Side chain swaps in a minibinder against a bacterial lysozyme

A phenylalanine sits on a helix of our target, a bacterial lysozyme, offering its aromatic ring to a partner. Facing it is a minibinder of 76 residues in three helices. Every structure and every change in binding we discuss is computed, and none is measured.

Here is the target: MVQPMPQKVYDAVVSFAFNVGTGNACSSTLVKLLNQRRWADACHQLPRWVYVKGVFNQGLDNRRAREMAWCLKGA

And here is the starting binder: SREVRDARRQIAKLFRELRFINRNNALDLLAPTDKRFQKFKRKVKRMKISSADRKELDKYVAQLALIISILKLRQQ

Computed backbone of the complex, before any changes:
């Protein structure tokens, strides 16, 4: 039986996806891990997206940490 | 340009449509929204626009594709 995406994983990654803005480069690894149902590995990808126009953004870093923590609770 | 402004409006509309999709309505709404996105993606690919505008639009297309991928995985 195919294991469905855990609700907490879904909530975290969909929240991330709507927030990631114009910096969507290199999301192919995240999608690959989700397709492979490697939930925890996918959750650990989220901290990669913390830059705005090449500059580190503390607000995004804080948000990605919260999204990853929530994600891991479902993984 | 007008093409880029129109594309930005379509991007905003697709984001709003995708935000509206939930577990209860996805069976009815996800496939039609994906079809509209694929048509839009092909249109953007054909556009003749500046390099800066191309980079901007391609990033939004990738973001929309990511959201749709996640919604489809949830339905499985």
């Amino acid at each position: 039986m195919v294991q469905p995406m855990p609700q907490k994983v879904y909530d975290a990654v969909v929240s991330f996806a709507f927030n990631v803005g114009t910096g969507n480069a290199c999301s192919s690894t995240l999608v690959k891990l989700l397709n492979q149902r490697r939930w925890a590995d996918a959750c650990h990808q989220l901290p990669r997206w913390v830059y705005v126009k090449g500059v580190f953004n503390q607000g995004l870093d804080n948000r990605r940490a919260r999204e990853m923590a929530w994600c891991l609770k479902g993984a | 340009s007008r093409e880029v402004r129109d594309a930005r409006r379509q991007i905003a509309k697709l984001f709003r449509e995708l935000r509206f999709i939930n577990r209860n309505n996805a069976l009815d709404l996800l496939a039609p929204t994906d079809k509209r996105f694929q048509k839009f993606k092909r249109k953007v690919k054909r556009m003749k626009i500046s390099s800066a505008d191309r980079k901007e639009l391609d990033k939004y297309v990738a973001q929309l594709a990511l959201i749709i991928s996640i919604l489809k995985l949830r339905q499985q």

That phenylalanine is the target's F18. Each mutant is built on, and compared with, the best binder so far, which we call the working design.

Following F15D, the complex shows severely impaired predicted binding. F15, on the binder's first helix, lies against target F18, and with aspartate there is no reliable bound arrangement. A short, charged side chain is probably a poor partner for that ring.

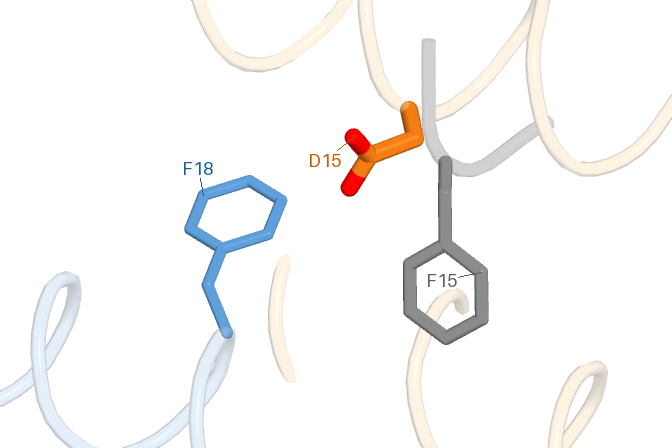
Binder swap F15D beside target F18, with the old side chain gray, the new one orange and the target blue. Each close-up shows one of several predicted models, with close polar atoms joined by dashes; the text goes by what most predictions agree on, which may be fewer bonds.

Honestly, the R19D mutant looks like a step backward in predicted binding. Binder R19, a turn along, also rests on target F18, probably using a hydrocarbon stem that aspartate lacks. That contact goes and the binder shifts. Its N22 reaches target Y10 and D11, but its Q63 loses hydrogen bonds to the target backbone.

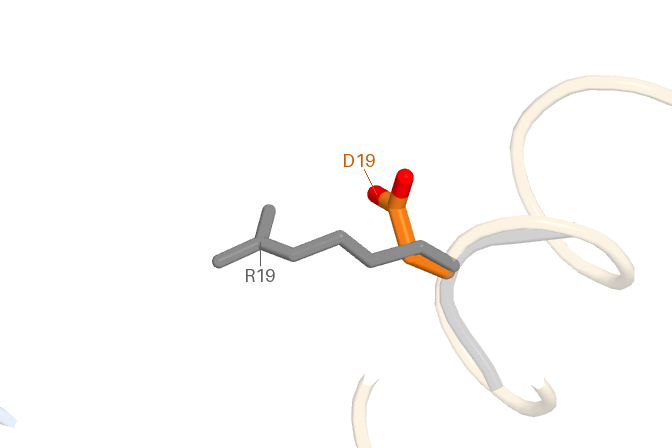
Binder swap R19D, with the old binder laid onto the new pose and no target residue close enough to draw.

If we introduce Q63Y, we see far looser predicted binding. From the third helix, glutamine hydrogen bonds to the backbone of target A17 and F18 and touches V20. Tyrosine leaves no convincing complex, perhaps because its ring cannot fit so near the backbone.

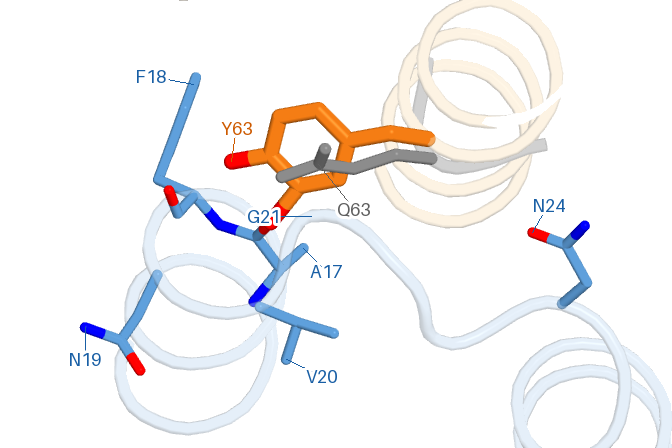
Binder swap Q63Y with target A17, F18 and V20.

For R74I, the affinity forecast is a decline from the working design. Isoleucine on the third helix still touches target Y10 but cannot make arginine's hydrogen bond to it, and binder I70 loses Y10 as well. A new bond from binder R23 to the backbone of target M5 apparently does not compensate.

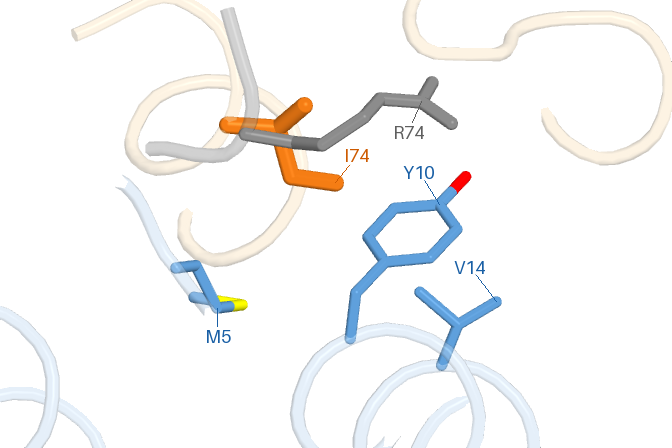
Binder swap R74I with target M5, Y10 and V14.

Following R42K, modelled binding is essentially unchanged. This second-helix position keeps its positive charge, and neither side chain has a lasting hold on the target. We keep arginine.

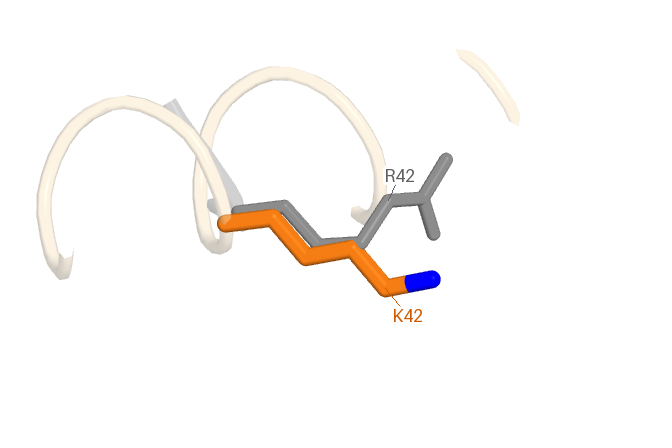
Binder swap R42K, with no target residue close enough to draw.

The mutant pairing Y60D with Q63S looks, frankly, like a long step backward in predicted binding. On the third helix, Y60 has no regular target partner, while Q63 bonds to the target backbone. The mutant cannot be placed reliably, and we cannot divide the blame from this pair alone.

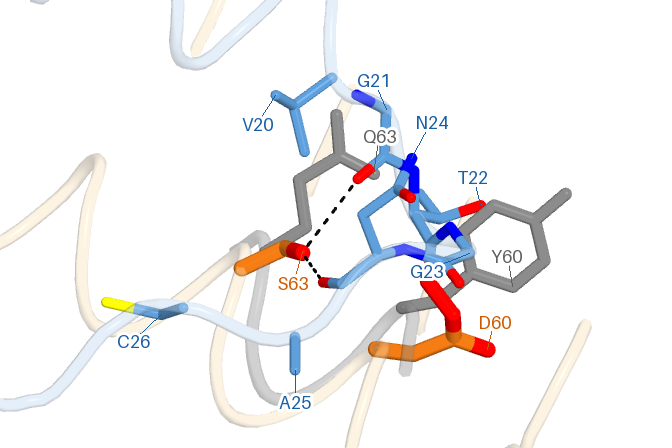
Binder swaps Y60D and Q63S with target V20 through C26.

If we introduce K59Y and L66Y, we expect much looser binding. In the working design these third-helix residues touch target T22 and A17, respectively. With the tyrosines, no dependable complex emerges. Crowding is plausible, though either swap could be responsible.

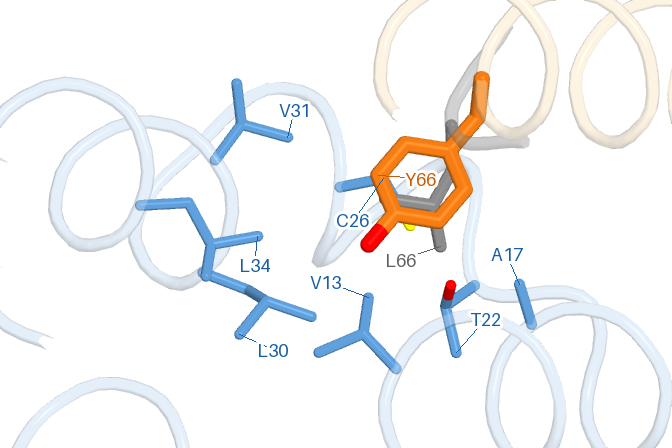
Binder swap L66Y with target residues including V13, A17 and V31.

For Y60T with I70T, computed affinity falls steeply. Binder I70 nestles against target Y10 and V13, and the mutant has no trustworthy placement. Smaller, more polar threonine may suit that greasy patch poorly, but position 60 changes too.

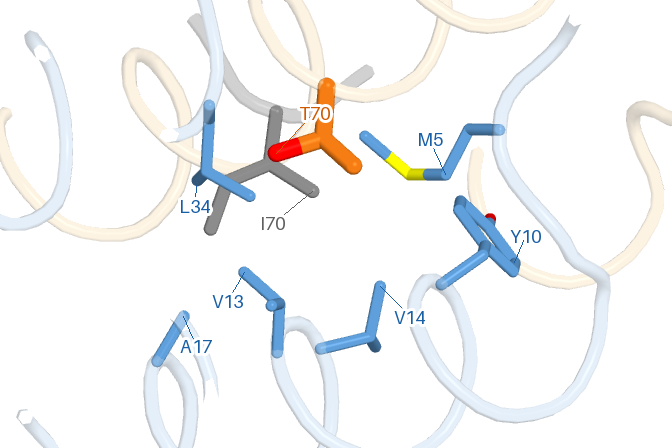
Binder swap I70T with target residues including Y10 and V13.

Following N22Y, the complex shows improved predicted binding. Asparagine on the first helix has no consistent target contact, whereas tyrosine lies against target Y10 and V14 and hydrogen bonds to D11. A ring tipped with a hydroxyl seems suited to this partly greasy, partly charged surface. Binder R74 also trades its hydrogen bond to target Y10 for bonds to Q7 and the M5 backbone. N22Y joins the working design.

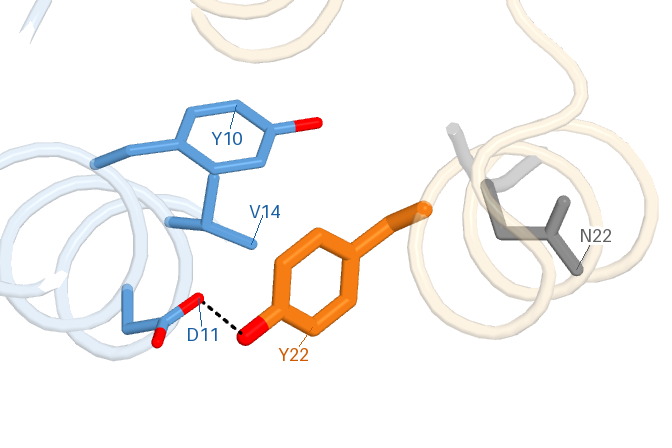
Binder swap N22Y with target Y10, D11 and V14.

Honestly, the R19K mutant looks like a wash in predicted binding. Lysine leans on target F18 as arginine does. Recalling aspartate, we can infer that a long stem, a positive charge or both matter here. R19 stays.

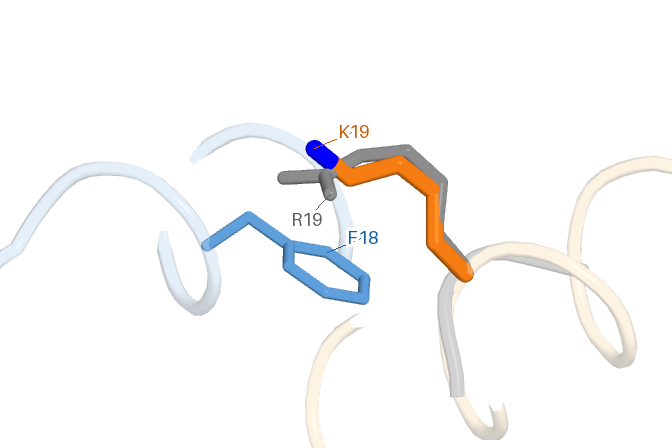
Binder swap R19K beside target F18.

If we introduce K59G, we see tighter modelled binding. The lysine, by now touching target G21, gives way to a glycine whose backbone hydrogen bonds to target N24. Removing the side chain may let the third helix approach this loop more closely. We carry K59G forward.

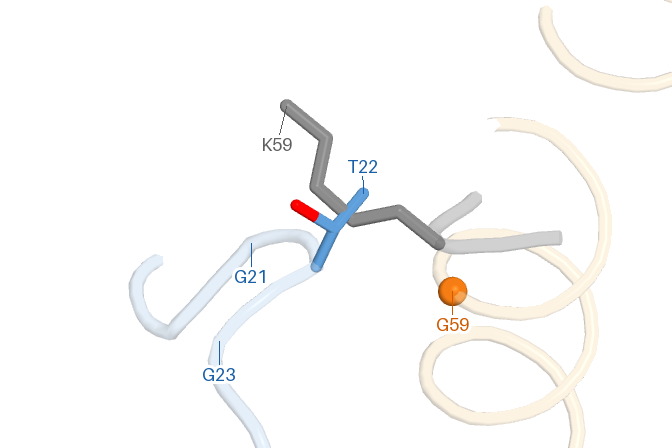
Binder swap K59G with target G21, T22 and G23.

For Q63S alone, predicted affinity declines. Serine bonds to the backbone of target G21, but gives up glutamine's bonds to A17 and F18 and its contact with V20. Nearby, binder Y60 and A62 gain loop contacts, and binder L66 trades target S27 for F16. Serine may simply be too small to cover target V20.

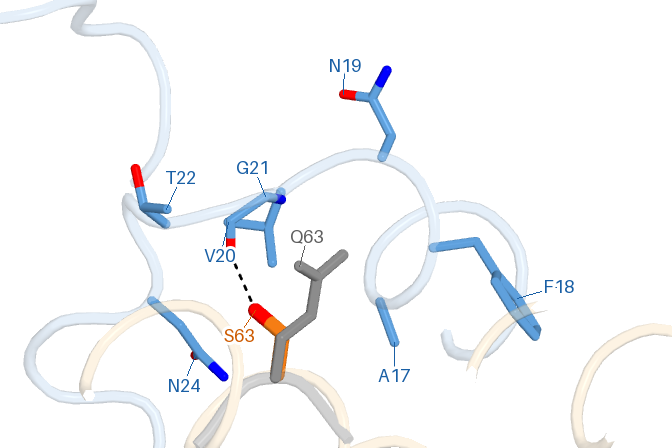
Binder swap Q63S with target A17, F18, V20 and G21.

Following L66G and R74Y together, computed binding is impaired. Leucine sits against target A17 and S27, while glycine only grazes V31. Tyrosine keeps the bond to target Q7 and the contact with Y10, but loses the M5 backbone. Either loss could matter, as could glycine's tendency to loosen a helix.

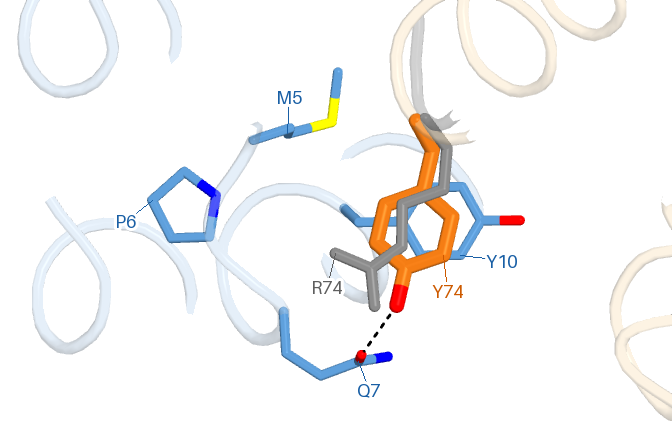
Binder swap R74Y with target M5, P6, Q7 and Y10.

The mutant combining L71F and L73I looks like an improvement in predicted binding. Late in the third helix, phenylalanine keeps leucine's contact with target Y10 and extends to V14. Isoleucine meets target M5, L34 and N35 as before, and binder S69 picks up target V31. Broader hydrophobic coverage may explain the gain, though neither swap is tested alone. Both enter the working design.

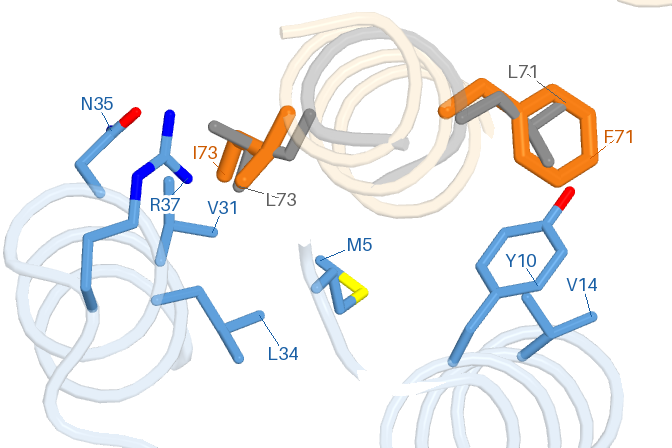
Binder swaps L71F and L73I with target M5, Y10, V14, L34 and N35.

If we introduce Q63T, predicted binding holds steady. Like serine, threonine loses the backbone bonds to target A17 and F18, but it keeps touching V20 while bonding to N24 and the G21 backbone. Its extra methyl group may make the difference. Elsewhere, binder Y60 and L66 gain contacts and binder F71 slips off target V14. We keep glutamine.

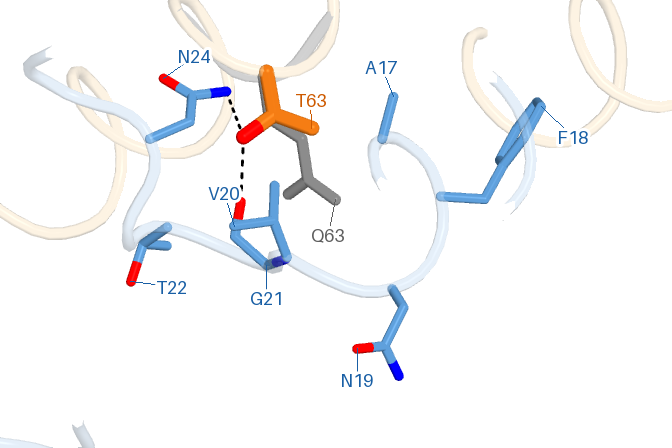
Binder swap Q63T with target residues including V20, G21 and N24.

For Q75M, expected affinity is about level with the working design. At the end of the third helix, neither side chain engages the target in a sustained way, so Q75 stays.

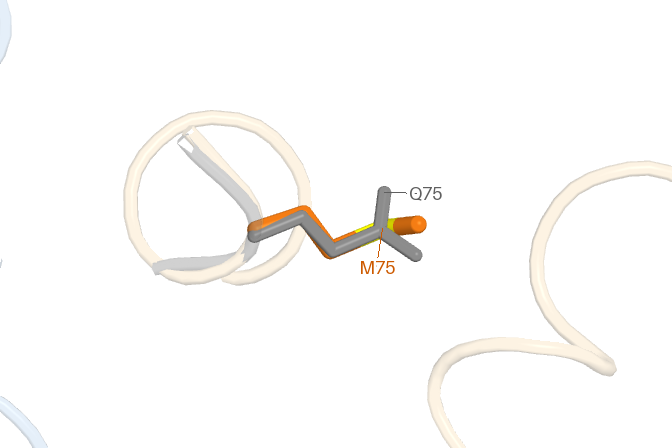
Binder swap Q75M, with no target residue close enough to draw.

The best design overall carries N22Y, K59G, L71F and L73I, and is predicted to bind far better than the start, with a confidently modelled interface.

Here is its sequence: SREVRDARRQIAKLFRELRFIYRNNALDLLAPTDKRFQKFKRKVKRMKISSADRKELDGYVAQLALIISIFKIRQQ

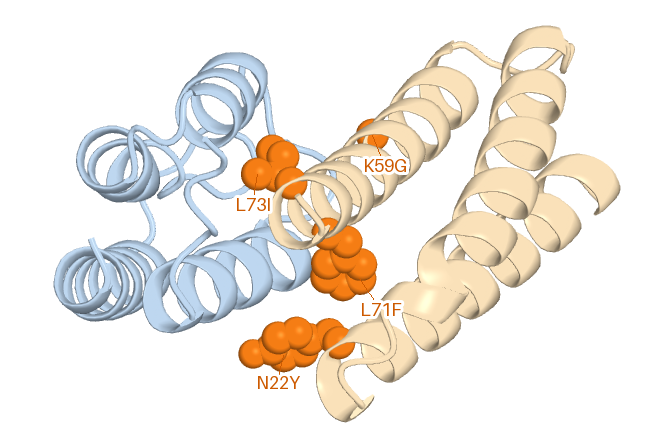
The final complex, target pale blue and binder pale orange, with the side chains that differ from the start as orange spheres.

So what does this target want? Around its F18, the predictions favor nonpolar cover from binder F15, L18 and I67, with a long arginine or lysine at 19. At target Y10, D11 and V14, they favor a tyrosine at binder position 22. Alongside it, hydrophobic binder residues L66, I70, F71 and I73 line the interface, although our evidence for those comes from paired swaps. Binder position 74 does best with arginine, which offers both reach and hydrogen bonds.

Near the target's V20 and the loop after it, the predictions favor glycine at binder position 59, and glutamine or threonine at 63, which can hydrogen bond while still touching that valine. In the binder, they argue against aspartate at 15 or 19, isoleucine at 74, and either bulky tyrosine or small serine at 63.